# Interface mutations in a nanobody directed at a Panacea domain-containing protein

The target is a Panacea domain-containing protein from Pseudomonadota.

Target sequence: MTSAIAVAQAFLDLAAKEGRSLTNMQLQKLVFFSHGIHLAAFGEALIHDPVKAWDFGPVIPPLYEKLQRFGRGDVARELAPETRDTLDPAGKEFQAIRAVWKAYGKKDGWSLSEISHLDGSPWDEIWNKRRMRYCEIPNDLIRSYYSDRVKHTGTSQVA

Starting nanobody, numbered sequentially along the chain: EVQLVESGGGLVQPGGSLRLSCAASGFSRSFKFMGWFRQAPGQEREFVALINTGGKYTDYSDSAKGRFTISRDNAKNTVYLQMNSLKPEDTGVYFCAATAISGGDSRFILSIYWGQGTQVTVSS

Computed backbone of the complex, before any changes:
Amino acid sequence: MTSAIAVAQAFLDLAAKEGRSLTNMQLQKLVFFSHGIHLAAFGEALIHDPVKAWDFGPVIPPLYEKLQRFGRGDVARELAPETRDTLDPAGKEFQAIRAVWKAYGKKDGWSLSEISHLDGSPWDEIWNKRRMRYCEIPNDLIRSYYSDRVKHTGTSQVA
Amino acid sequence: EVQLVESGGGLVQPGGSLRLSCAASGFSRSFKFMGWFRQAPGQEREFVALINTGGKYTDYSDSAKGRFTISRDNAKNTVYLQMNSLKPEDTGVYFCAATAISGGDSRFILSIYWGQGTQVTVSS
Repeated sequence: MTSAIAVAQAFLDLAAKEGRSLTNMQLQKLVFFSHGIHLAAFGEALIHDPVKAWDFGPVIPPLYEKLQRFGRGDVARELAPETRDTLDPAGKEFQAIRAVWKAYGKKDGWSLSEISHLDGSPWDEIWNKRRMRYCEIPNDLIRSYYSDRVKHTGTSQVA
Repeated sequence: EVQLVESGGGLVQPGGSLRLSCAASGFSRSFKFMGWFRQAPGQEREFVALINTGGKYTDYSDSAKGRFTISRDNAKNTVYLQMNSLKPEDTGVYFCAATAISGGDSRFILSIYWGQGTQVTVSS
């Protein structure tokens, strides 16, 4: 497990290599999606920070607080450079980050928000179906949603 | 087509050791990780250890750290789990897995292949 801020710094580094910047809304969603795919792949949380259901989708409050000073603008490239050593580029955490970057890295914050709002999504369940607005989105709910998107079967055993 | 065959499970006394092997056939180089998961009766399958293709990256669950060592022999397409200081809580079916996570074209691709499992029982 790592912090949401460490994952955000990794995304800022990936964006910088392509000469690009990211906003608070983009980072909230990219970190959330990384957490979701990591839960599905390994059964382990990527981040130890809570994910909450807010108006514009899943939000990680400690990361939101860190990014508030940038408003709707571009986040500084050196948000938390001291966190870089907490993530091994060859590790499973960074593999999830790269996969999310490749799939969603060019989408704006509104497009990412729309993806997080899809019917039956973890946010939709908490915000709309359960009406638990501004409440935590449980990791088990996030894991279940993204696990249904496993595309390949192997020589698996029924446990 | 990937097949994973585990071996090396058995009955062992607390404090004992076992070495699990997972032989891969039909191997695809697109997989970034191989590793071990375990499942006790009535429990969900849980992560134990992971190793990347190059063998330099390893990761362990909190329960495995300091007692278990994952390694691989790429010439044999085989991954090993050396389990030392075994406890009754380590009892379960141990599954080898090969995983890849990729993204592109606005979607994620998660591929998981499982072996059939090998039983480990730690009991006096």

All structures and binding outcomes described here are computed predictions, not measurements.

## 1. L110Y

After L110Y in CDR3, the binder likely binds more loosely, and the starting design is retained. Leu110 rests against target Ala41 and Val150 and shares a backbone hydrogen bond with Lys151. The mutant cannot be placed reliably on the target, so its contacts offer no explanation.

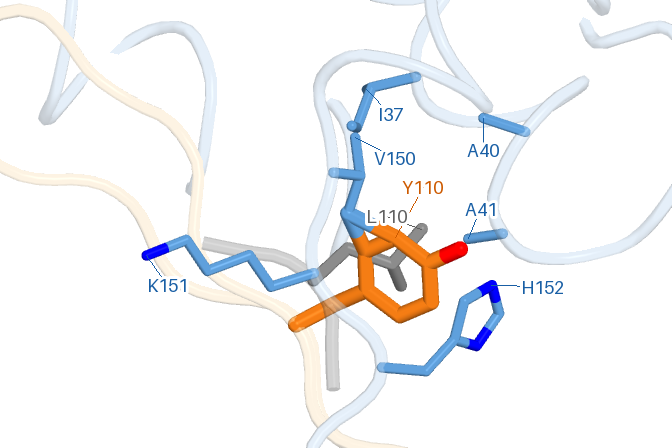
L110Y, with the old side chain gray, the new one orange, and target residues including Ala41, Val150 and Lys151 blue. Throughout, dashed lines are the polar contacts of just the one model drawn; the text counts only contacts that most of the models share.

## 2. Y113H

Y113H in CDR3 is predicted to strengthen binding and is carried forward. Histidine keeps the tyrosine's packing against target Thr153 and Gly154 and adds a hydrogen bond to Thr153, suggesting that a compact polar ring suits this site. In the binder's framework, Arg45 gains hydrogen bonds to target Arg143 and Ser156, while binder Phe95 also meets that serine.

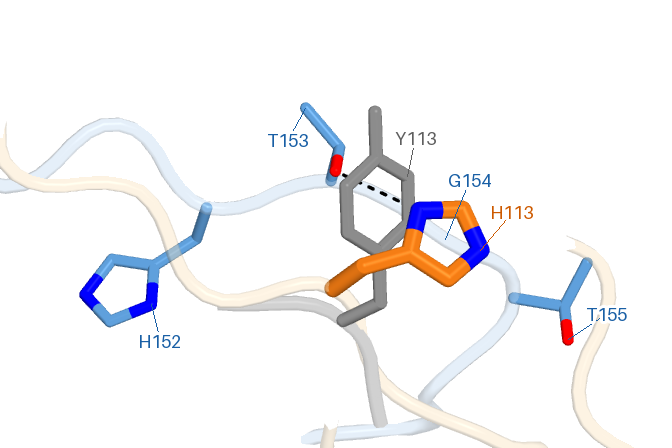
Y113H beside target His152, Thr153, Gly154 and Thr155.

## 3. Y57L

With Y57L in CDR2, the binder is expected to bind far less tightly than the best design so far. Tyr57 covers target loop residues Asp88, Ala90 and Gly91 and forms hydrogen bonds to Glu93 and the Lys92 backbone. Leucine reaches only Ala90. Losing both the broad ring and its hydroxyl probably outweighs the contacts that CDR3 gains elsewhere.

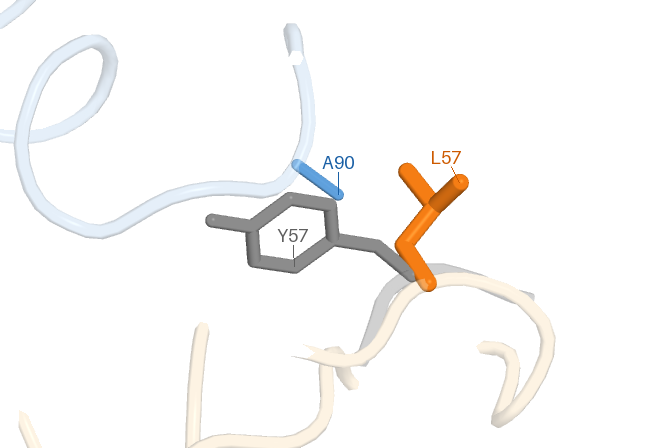
Y57L near target Ala90, with the earlier binder superimposed on the new pose.

## 4. H113F

If H113F is applied, predicted binding goes down, so histidine stays. Phenylalanine still touches target Gly154 but loses both the packing and the hydrogen bond at Thr153. Binder Arg45 and Phe95 also lose contacts with target Ser156, although binder Trp114 gains one. Since tyrosine also ranks below histidine, a well-placed ring nitrogen appears to matter more than aromatic character alone.

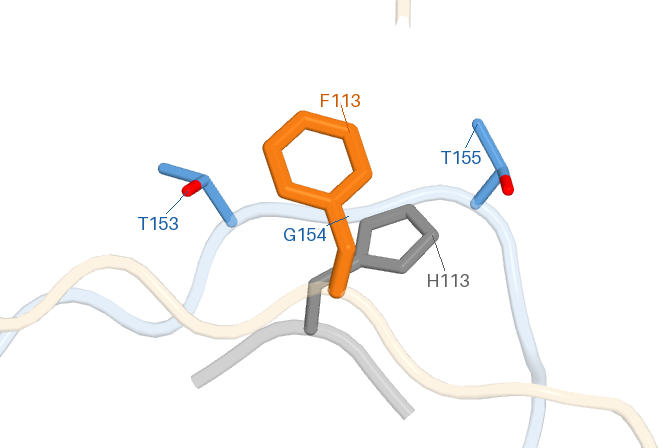
H113F alongside target Thr153, Gly154 and Thr155.

## 5. I112A

Incorporating I112A in CDR3 is predicted to reduce affinity sharply, and the mutation is discarded. Ile112 lies against target Ala41 and Val150, while its backbone pairs with those of Lys151 and Thr153. The mutant yields no dependable pose. Alanine may be too short to provide the nonpolar packing that steadies this pairing.

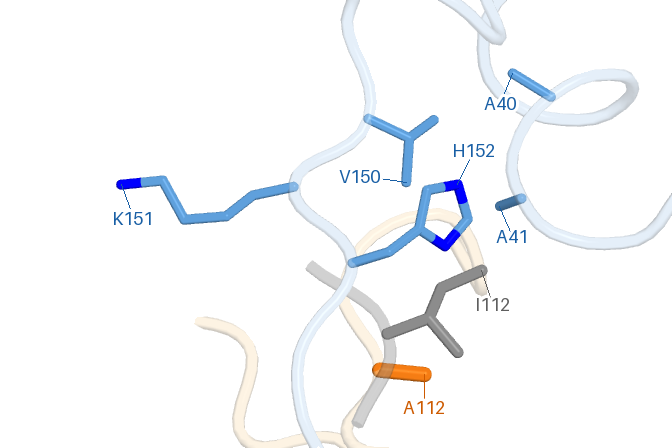
I112A overlaid on the earlier pose, near target Ala41, Val150 and Lys151.

## 6. F33Q

The F33Q mutant is dropped, as it is predicted to bind far worse. Phe33, in CDR1, spreads over target Ala90, Gly91, Lys92 and Gln95. No convincing complex emerges with glutamine, whose flexible, polar side chain is presumably a poor substitute for a flat hydrophobic ring.

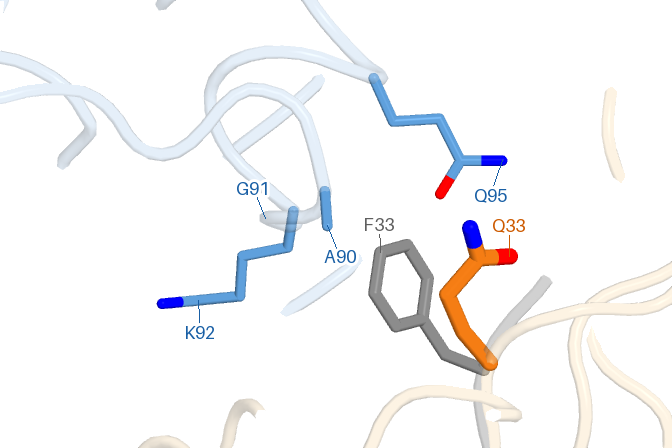
F33Q placed on the earlier pose, beside target Ala90, Gly91, Lys92 and Gln95.

## 7. I112W

After I112W, the binder likely binds much more loosely, so isoleucine remains. Tryptophan contacts target Phe42 and His152 in place of Ala41 and Val150, and the backbone hydrogen bonds to Lys151 and Thr153 disappear. Together with the alanine result, this suggests that pairing with the target strand depends on a side chain of intermediate size.

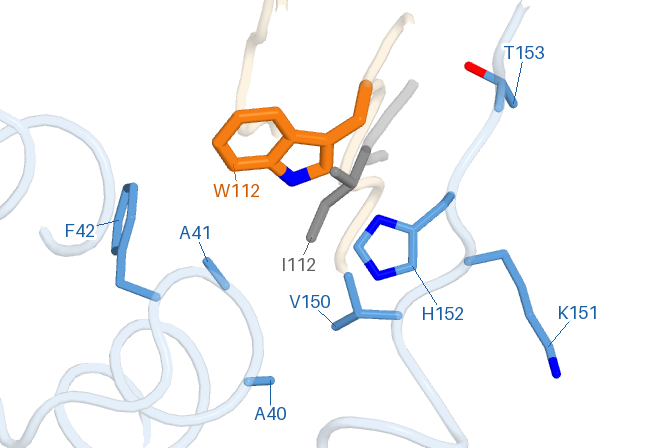
I112W among target residues including Ala41, Phe42, Val150 and His152.

## 8. N52M

N52M in CDR2 weakens modelled binding and is not kept. Asn52 only grazes target Ala90, whereas methionine packs against it. Elsewhere some contacts form and others break, including the hydrogen bond from binder Tyr57 to target Glu93. The longer side chain may obtain its packing at the expense of its neighbours.

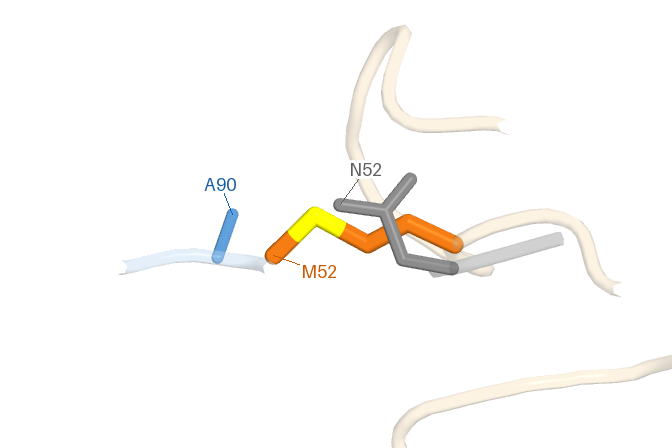
N52M next to target Ala90.

## 9. G103E

With G103E in CDR3, the binder is expected to bind far more tightly, and the mutation joins Y113H in the best design so far. Gly103 makes only glancing contact with target Ala99, Lys102 and Ala103. Glutamate forms a salt bridge with Lys102 on this helix, a plausible source of the gain. Other contacts also shift and may contribute: binder Thr99 gains a hydrogen bond to target Gln95, and binder Ile101 exchanges target Phe42 for Arg98.

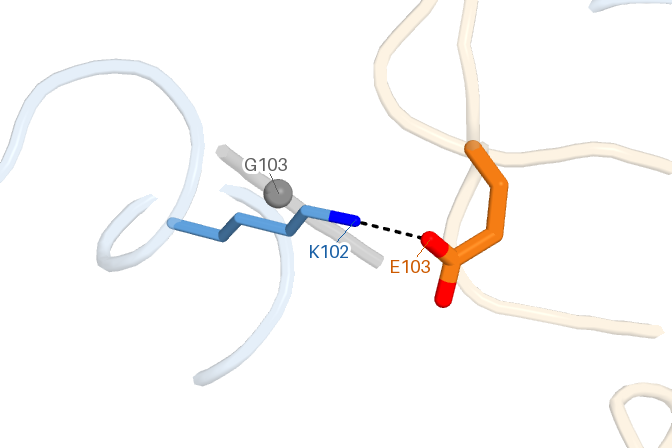
G103E and target Lys102, with the earlier binder superimposed on the new pose.

## 10. S106D

If S106D is applied in CDR3, predicted binding stays roughly flat, and serine is retained. The Ser106 backbone forms a hydrogen bond to target Arg149, whereas aspartate holds no persistent contact. That bond seems dispensable, and the added negative charge finds no stable partner.

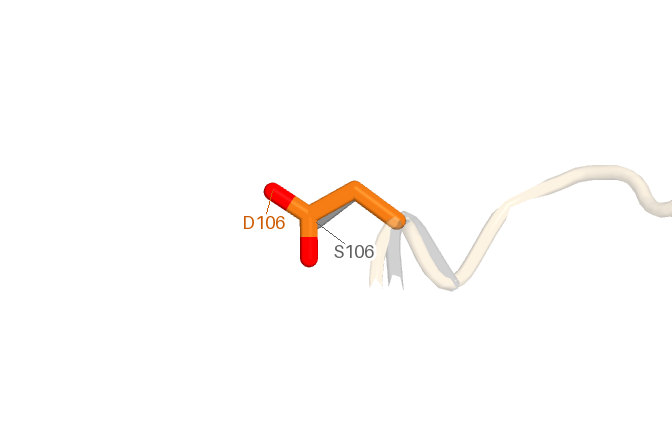
S106D, with no target residue near enough to be drawn.

## 11. A100N

Incorporating A100N in CDR3 is expected to reduce affinity, so alanine stays. Both residues merely brush target Gln95, and the local contacts do not explain the difference. Binder Ile109 loses its packing against target Val100 and Arg149, which may indicate an indirect effect on the shape of the loop.

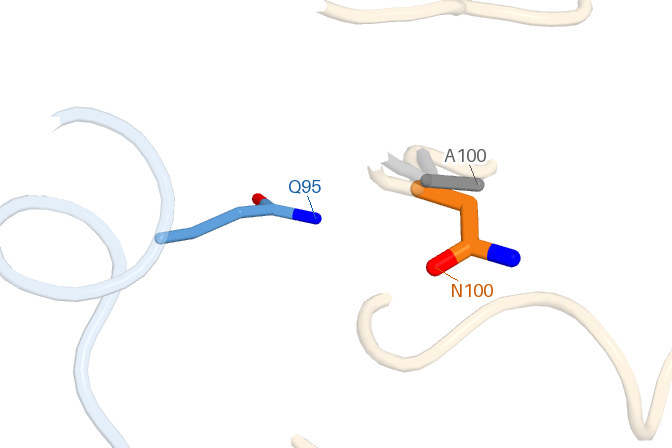
A100N near target Gln95.

## 12. L110Y with His113 and Glu103

The L110Y mutant is now kept, as it is predicted to bind better than the best design so far. In this background, Leu110 contacts target Ile37, Gln95 and Ala99. Tyrosine lies against Ala41, Phe42 and Gln95, preserves the backbone hydrogen bond with Lys151 and adds another with Arg149, although binder Thr99 loses its bond to target Gln95.

The same mutation is unfavourable in the starting design, where leucine has different neighbours. The two intervening mutations may have repositioned CDR3 so that the ring can be accommodated, but their separate roles are untested.

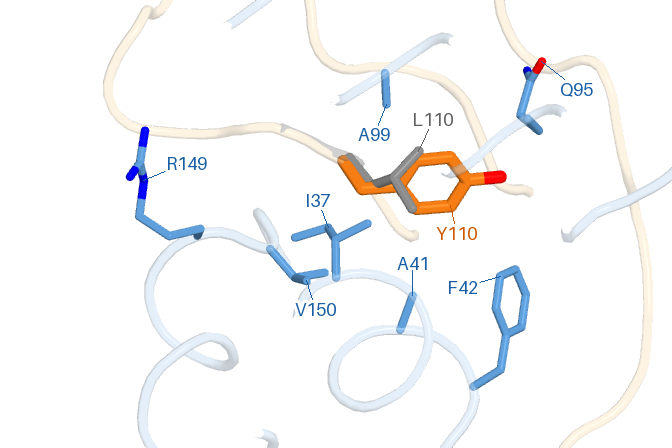
L110Y among target residues including Ala41, Phe42, Gln95 and Arg149.

## 13. Y110Q

After Y110Q, the binder likely binds far more loosely, and tyrosine is retained. No trustworthy pose is obtained for the mutant. Glutamine could in principle make the same backbone bonds, so the likelier deficit is the missing ring against target Ala41, Phe42 and Gln95.

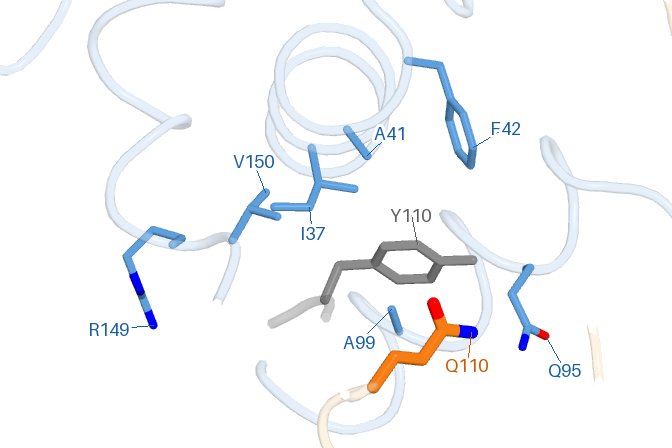
Y110Q overlaid on the earlier pose, near target Ala41, Phe42 and Gln95.

## 14. D59Q

D59Q in CDR2 leaves predicted binding essentially unchanged and is not adopted. Asp59 forms a salt bridge with target Lys92 but sits close to the like charge of Glu93. Glutamine packs against Lys92 and forms hydrogen bonds to its backbone and to Glu93, while binder Tyr57 loses its own bond to that backbone. Relief of repulsion and the new contacts appear to balance what is lost.

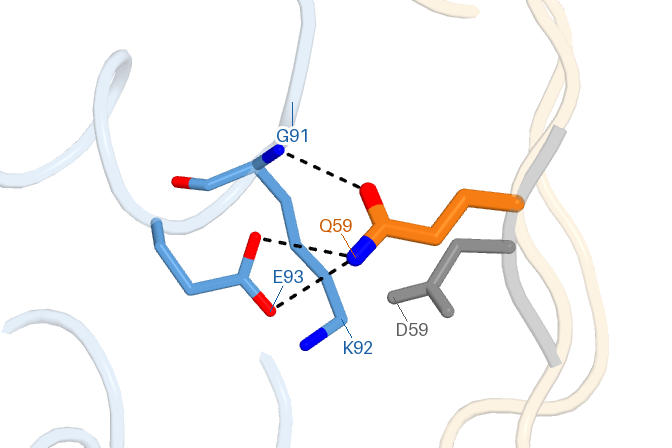
D59Q beside target Gly91, Lys92 and Glu93.

## 15. Y110R

With Y110R, the binder is expected to bind much less tightly, and the mutation is rejected. The model finds no reliable placement for this mutant. Arginine would bring a charge to the largely nonpolar patch that tyrosine occupies at target Ala41 and Phe42. As with glutamine, a flexible polar chain seems unable to replace hydrophobic packing.

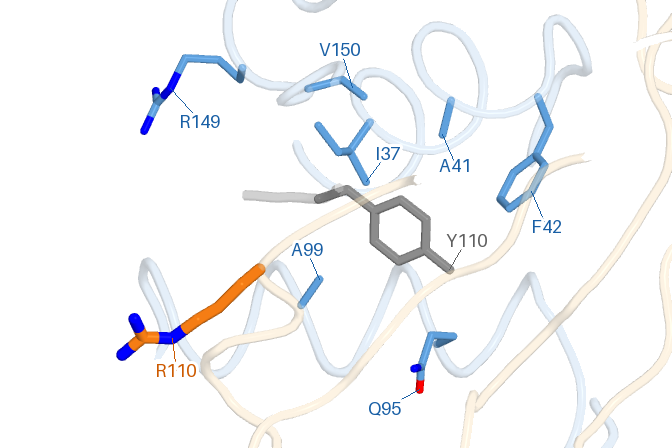
Y110R placed on the earlier pose, near target Ala41, Phe42 and Arg149.

## The best design and the target's preferences

The best design overall combines G103E, L110Y and Y113H and is predicted to bind far better than the starting nanobody.

Final sequence: EVQLVESGGGLVQPGGSLRLSCAASGFSRSFKFMGWFRQAPGQEREFVALINTGGKYTDYSDSAKGRFTISRDNAKNTVYLQMNSLKPEDTGVYFCAATAISEGDSRFIYSIHWGQGTQVTVSS

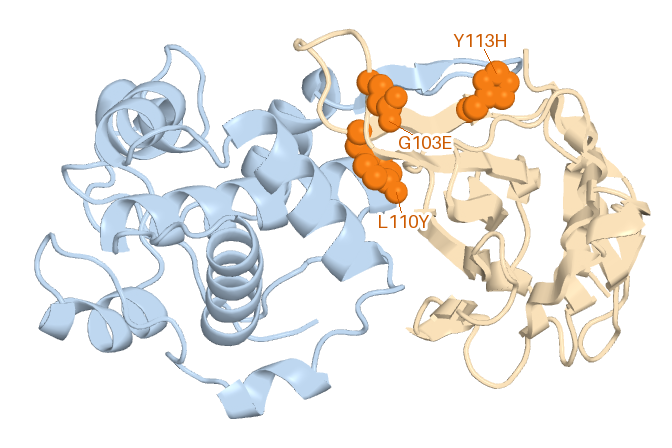
The final complex, with the target pale blue, the binder pale orange, and the G103E, L110Y and Y113H side chains as orange spheres.

The predictions favour a CDR3 that pairs its backbone with target Arg149, Lys151 and Thr153 while covering Ala41 and Phe42. In the binder, this calls for a medium-sized hydrophobic residue at 112, as isoleucine provides, and a hydrogen-bonding histidine at 113. Tyrosine is preferred at 110 once His113 and Glu103 are present. Glutamate is strongly favoured over glycine at 103, although its salt bridge is not evident in the final model, where target Lys102 bonds to the backbone of binder Ser102.

Outside CDR3, the predictions favour the aromatic rings of binder Phe33 and Tyr57 against the target surface from Ala90 to Gln95, while binder position 59 accepts aspartate or glutamine. The changes to avoid most are Y57L and F33Q, a much smaller or larger residue at 112, and glutamine or arginine at 110. Enlarging the lightly engaged binder residues Asn52 and Ala100, to methionine and asparagine respectively, also lowers predicted binding.